Student: The target is a DUF342 domain-containing protein.

Target sequence: MSLKRIIKLKEGIKEARARELKELDMQIDALKEEVRLLDLQAESINEELKVSFSQSLLIRYKALMAKKKELTERIRQLELLRIEKRERLKEAYRDLKALEILRINKERENTIKNLNIEFQRMGFMHLIRRRWRDA

Starting binder: SDDDDIDISDLTPKQLKKVLENIADILEDEGFKKEAKQVKKAPESRNGLKILKEARKDVKEKLNGEDDDDGDADEALEIALSVLDRIVKAKEKK

Predicted structure:
Amino acid sequence: MSLKRIIKLKEGIKEARARELKELDMQIDALKEEVRLLDLQAESINEELKVSFSQSLLIRYKALMAKKKELTERIRQLELLRIEKRERLKEAYRDLKALEILRINKERENTIKNLNIEFQRMGFMHLIRRRWRDA
Amino acid sequence: SDDDDIDISDLTPKQLKKVLENIADILEDEGFKKEAKQVKKAPESRNGLKILKEARKDVKEKLNGEDDDDGDADEALEIALSVLDRIVKAKEKK
């Protein structure tokens, strides 16, 4: 498998890792928005309880805070997973950088090799031309 | 049911115990275990009013503390203070 094809494969892997991280970030952001909305509802209940007592508001407040606790724990777990996915993305970038350096070095070697072959050919042609003229 | 909307001054002892249990749960969920225990103990103690006054004082002191705001903790303390203050004032009037 050529170096060019290996680099293209690794680019695909990097892009897959980037997509996975983006999708996870979107899921985390959606949960955080849900928590924000729960906070607004809980704050509203707190303000209402300052004006008048309601046992049903206390029960609703408890339910909201229980749900918030559940979502916050899920966010924490997803953020731990995000750390792992970010490390995999970094690994893919490192692999690509290493392969690009290897490709550049291989091109330099081929360039030097071709120049040496060309110098040898020019020297041979000089010897052939000298023999024709001396002939 | 309809019992959930009764004015705090008209609560039966059973209904008052339920309200105080809800307040204790709210406080405990935010780590205020001492205050939660005080609130739970009050309905079963002959010194219940004194215990509620102490809990109210402790809640108020924590709400006015120097620590950084934890929005959920402050909210729990505010709810507890509002309800405890109403209960204490209702009992003192009787």

Every verdict on binding here is computed from predicted structures, with nothing measured. What does N22D do in the binder's first helix?

Tutor: It ranks worse than the starting design. N22 lies against target K62 and hydrogen bonds to it, while aspartate keeps the packing and forms a salt bridge instead. Opposite charges look attractive, so the contacts alone don't explain the drop.

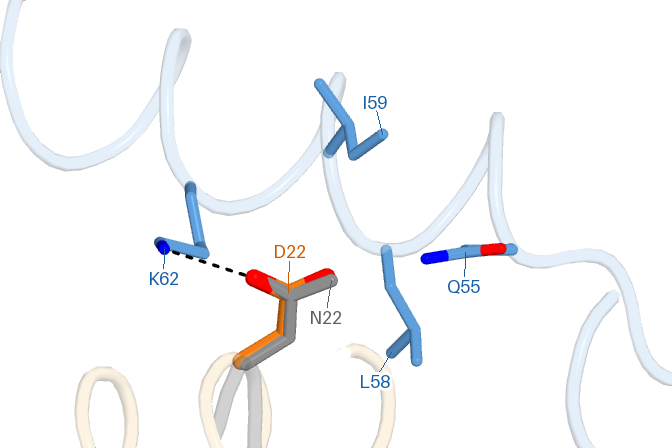
N22D, with the old side chain in gray, the new one in orange, and target Q55, L58, I59 and K62 in blue. These views use one predicted model apiece and draw its polar contacts as dashes; the description keeps to bonds found in a majority of the models.

Student: What about E30D, in the same helix?

Tutor: It comes out far behind in the prediction. E30 only grazes target M65, yet with aspartate the binder has no reliable placement on the target. The charge is unchanged, so aspartate's weaker preference for helices may be responsible.

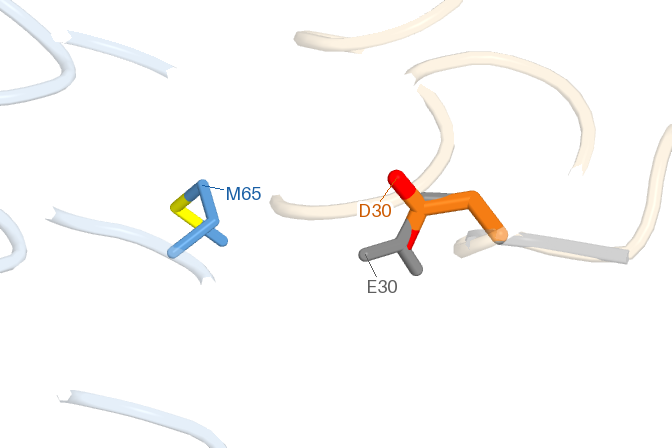
E30D beside target M65, overlaid on the earlier design's pose.

Student: And Q15S, also in the first helix?

Tutor: This variant ranks far worse. Q15 makes only glancing contact with target Q55, and with serine the binding arrangement becomes uncertain. Serine might weaken the helix, but so faint a contact explains little.

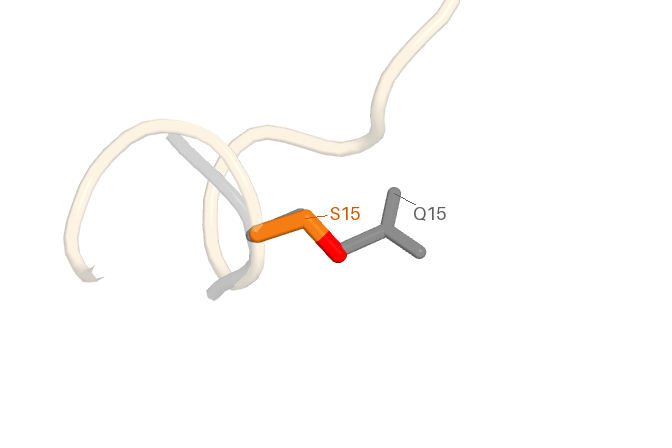
Q15S on the earlier pose, with no target residue near enough to show.

Student: How does E78K fare, in the fourth helix?

Tutor: It is predicted to be severely damaging. E78 hydrogen bonds to target N46 and forms a salt bridge with target K50, whereas the variant gives no dependable complex. Lysine would put a positive charge beside K50, so repulsion is a plausible cause.

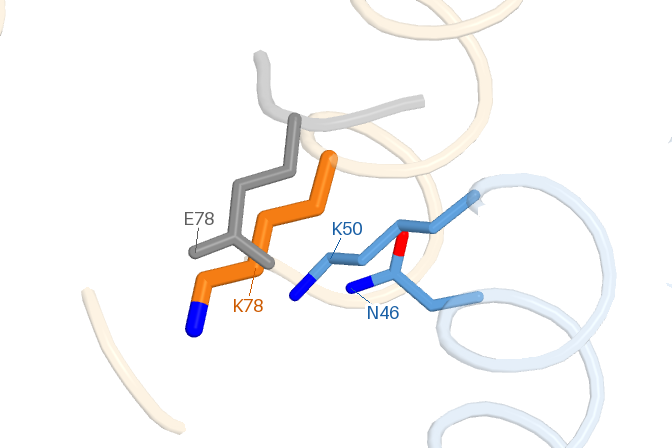
E78K near target N46 and K50, superimposed on the earlier pose.

Student: Further along that helix, what happens with R86V?

Tutor: The variant falls far behind in the prediction. R86 hydrogen bonds to the backbone of target K50 and V51, near the end of a helix. Valine's short hydrocarbon side chain cannot donate those bonds, which may be why the binder no longer docks convincingly.

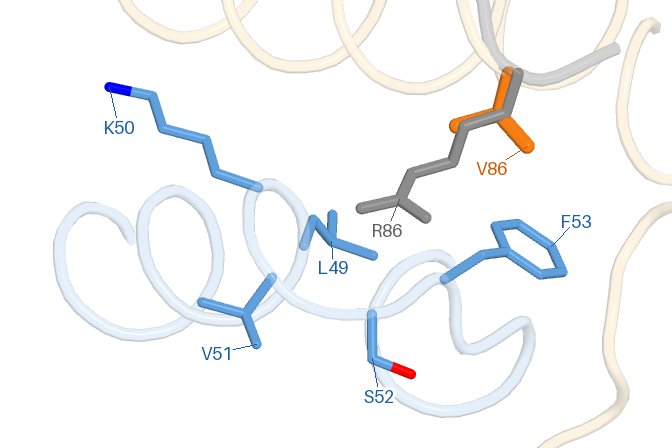
R86V with target L49, K50, V51, S52 and F53.

Student: What about S82K, one turn earlier?

Tutor: That ranks much worse. S82 just brushes target L49 and K50, and the lysine variant has no clear binding position. A long, positive side chain could crowd this spot or repel K50.

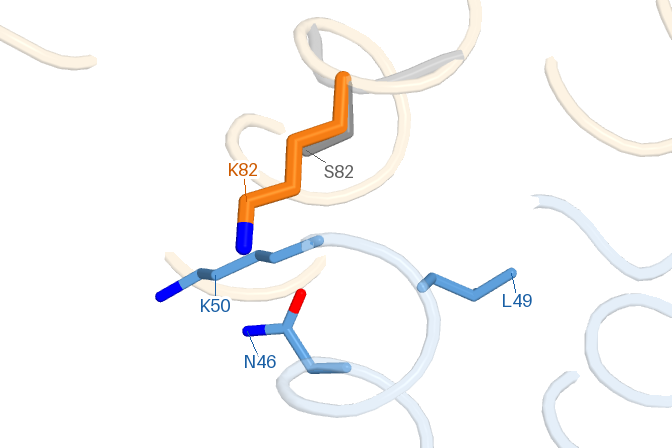
S82K on the earlier pose, beside target N46, L49 and K50.

Student: Back in the first helix, what does I26E do?

Tutor: It is predicted to be highly damaging. I26 rests against target Y61 and K62, where an aromatic ring and lysine's hydrocarbon stem offer nonpolar surface. With glutamate no trustworthy complex emerges, probably because burying a charge there costs more than any attraction to K62 repays.

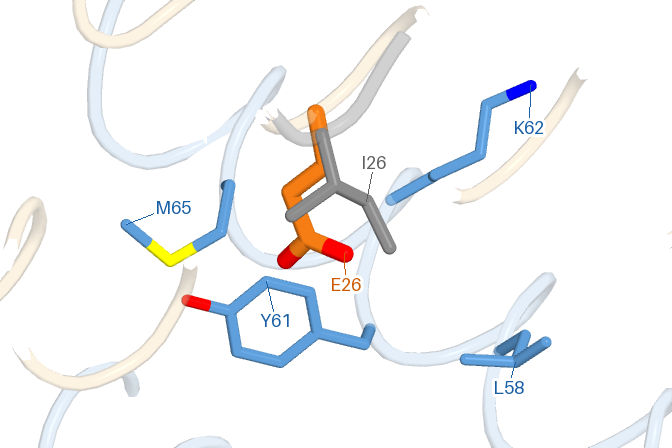
I26E among target L58, Y61, K62 and M65, using the earlier pose.

Student: And A76D, in the fourth helix?

Tutor: It comes out far behind in the prediction. A76 lightly touches target Y61, and aspartate leaves the docking unresolved. A larger, charged group may fit poorly beside that ring, and it also gives up alanine's support for the helix.

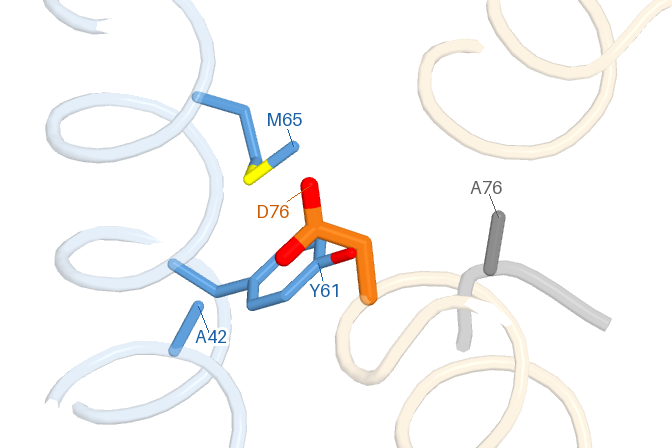
A76D placed on the earlier pose, with target A42, Y61 and M65.

Student: What does E78P do?

Tutor: Proline ranks far worse. The complex, in which E78 meets target N46 and K50, can no longer be modelled with confidence. Proline lacks the backbone hydrogen that a helix uses for bonding, so it likely distorts the binder's fourth helix.

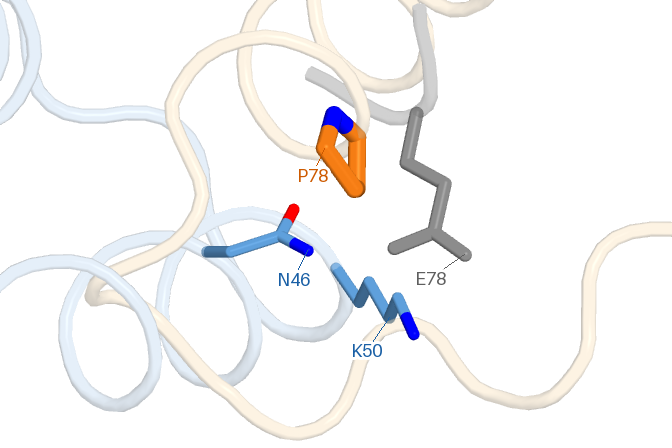
E78P overlaid on the earlier pose, near target N46 and K50.

Student: How about R86I?

Tutor: This substitution is predicted to be very damaging. Arginine's bonds to the backbone of target K50 and V51 are impossible for isoleucine, and the binder's placement is again doubtful. Together with valine, this suggests that a branched hydrophobic residue cannot replace arginine's reach and polar tip.

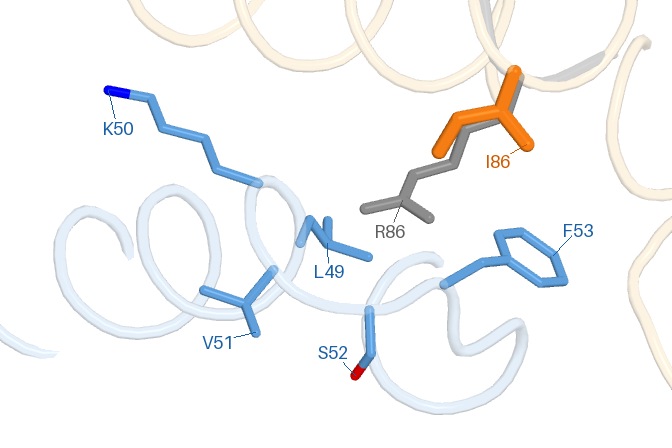
R86I against target residues L49 through F53, on the earlier pose.

Student: What happens with I23Y, in the first helix?

Tutor: It ranks much worse. I23 nestles against target L58, a natural pairing of aliphatic side chains. Tyrosine yields no credible binding arrangement, perhaps because its ring and hydroxyl need more room than the site offers.

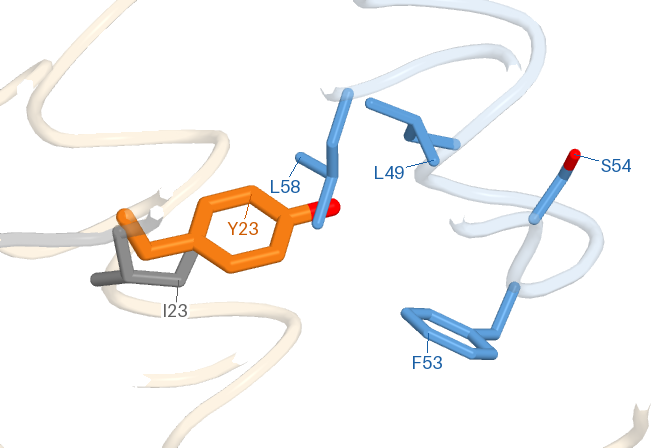
I23Y on the earlier pose, with target L49, F53, S54 and L58.

Student: And I8Y, in the binder's opening loop?

Tutor: The prediction puts it far behind. I8 sits against target F53, and with tyrosine the model cannot place the binder reliably. Aromatic rings can pack well together, so the trouble may be size or shape.

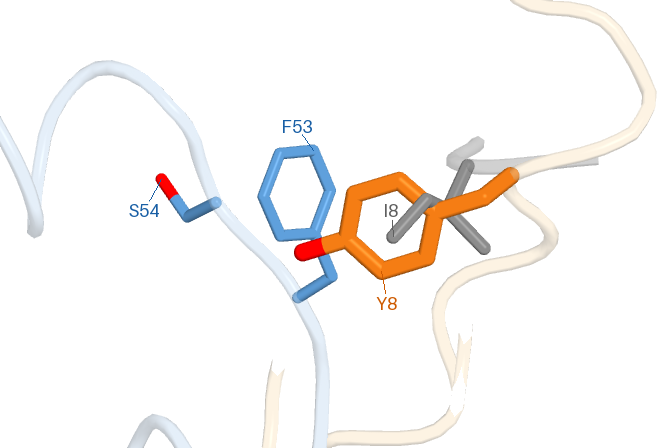
I8Y beside target F53 and S54, superimposed on the earlier pose.

Student: In that same loop, what does D4G do?

Tutor: It is predicted to be tolerated, ranking about level with the starting design, and is not kept. D4 and its glycine replacement both make a backbone-to-backbone hydrogen bond with target Q55. That bond needs no side chain, which probably explains the indifference.

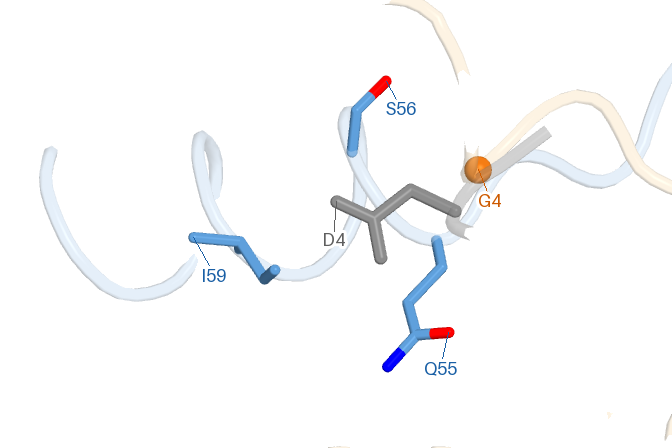
D4G with target Q55, S56 and I59.

Student: What about I79V, in the fourth helix?

Tutor: It ranks about the same, so I79 stays. Valine packs against target N46, L49 and Y61 just as isoleucine does, although binder E75 loses its hydrogen bond to Y61. A slightly smaller hydrophobic residue seems sufficient to cover this patch.

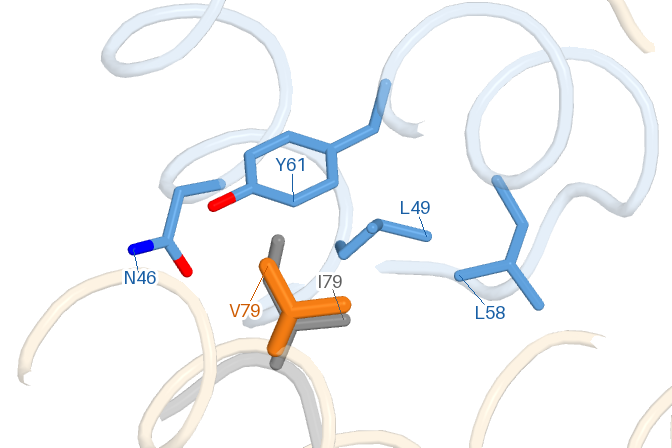
I79V among target N46, L49, L58 and Y61.

Student: How does D5E fare, in the opening loop?

Tutor: It comes out level in the prediction, leaving the starting binder as the best design so far. D5 skims target S54 and S56, while glutamate makes no lasting contact. Those light touches apparently contribute little.

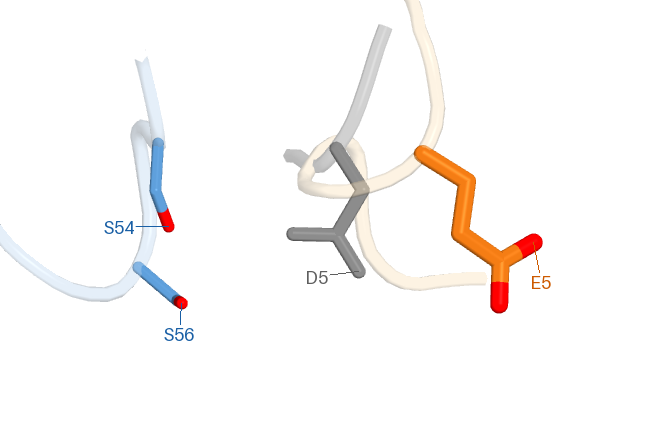
D5E near target S54 and S56.

Student: What happens with E78S?

Tutor: It comes out ahead in the prediction and becomes the best design so far. Serine keeps the hydrogen bond to target N46 and gives up the salt bridge to target K50. Elsewhere, binder D4 gains a hydrogen bond to target S56. The salt bridge thus looks dispensable, and a small polar residue may meet N46 with less flexibility to lose. This also suggests that lysine and proline suffer from what they introduce, beyond the removal of glutamate.

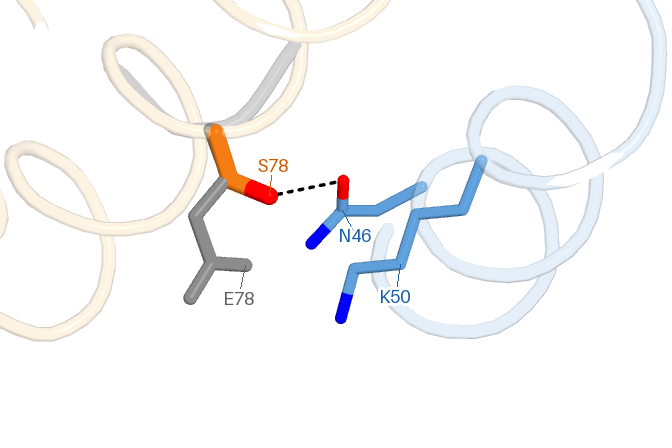
E78S with target N46 and K50.

Student: With S78 in place, what does E75I do, one turn away?

Tutor: It is predicted to be advantageous, and the variant with both substitutions is now the best design so far. E75 lies against target A42, N46 and Y61, hydrogen bonding to Y61 and to the backbone of target E43. Isoleucine retains only the packing with N46 and Y61, and the bond from binder D4 to target S56 disappears too. A nonpolar side chain may suit Y61's ring better, since glutamate's hydrogen bonds might not repay the cost of drawing its charge out of water.

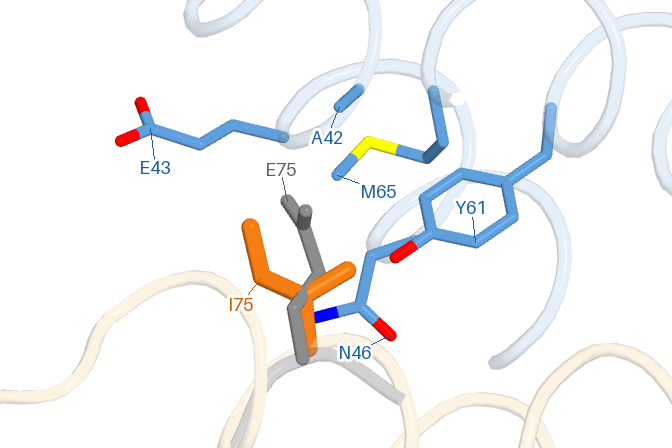
E75I with target A42, E43, N46, Y61 and M65.

Student: And adding K41E, in the binder's second helix?

Tutor: It ranks about the same as the best design so far and is not carried forward. Neither lysine nor glutamate has a consistent contact with the target, which is probably why reversing the charge matters so little.

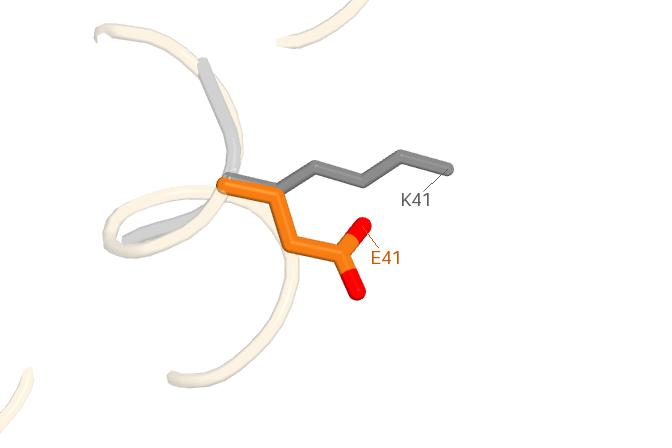
K41E, with no target residue close enough to appear.

Student: Which design is best overall?

Tutor: The one carrying E75I and E78S. It ranks far better than the start, and its interface is predicted with confidence.

Final binder: SDDDDIDISDLTPKQLKKVLENIADILEDEGFKKEAKQVKKAPESRNGLKILKEARKDVKEKLNGEDDDDGDADIALSIALSVLDRIVKAKEKK

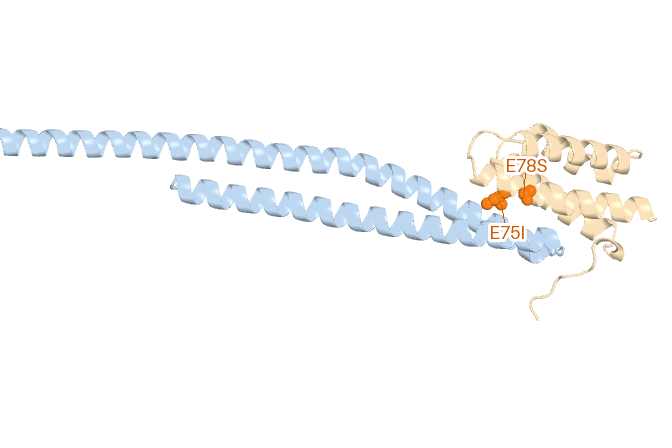
The final complex, with the target in pale blue, the binder in pale orange, and the substituted side chains I75 and S78 as orange spheres.

Student: So what does this target want from a binder?

Tutor: The predictions favor aliphatic side chains over the target's nonpolar surface. Binder I8, L11, V19 and V83 gather around target F53, and binder I23 meets target L58. Binder I26, I75 and I79 cover target Y61, with valine also tolerated at position 79.

Around that core, they favor particular polar partners: a small serine at binder position 78 for target N46, arginine at 86 for the backbone of target K50 and V51, and asparagine over aspartate at 22 for target K62. Binder D25, D29 and D72 pair with target K62, K69 and K68 respectively, though no variant tests those salt bridges.

They disfavor acidic residues beside target Y61, lysine facing target K50, tyrosine at binder positions 8 and 23, and proline in the contacting fourth helix. Even lightly touching helix residues, such as binder Q15 and E30, can be sensitive to shortening. Overall, well-fitted nonpolar packing on intact helices appears to do more for predicted binding than simply adding salt bridges.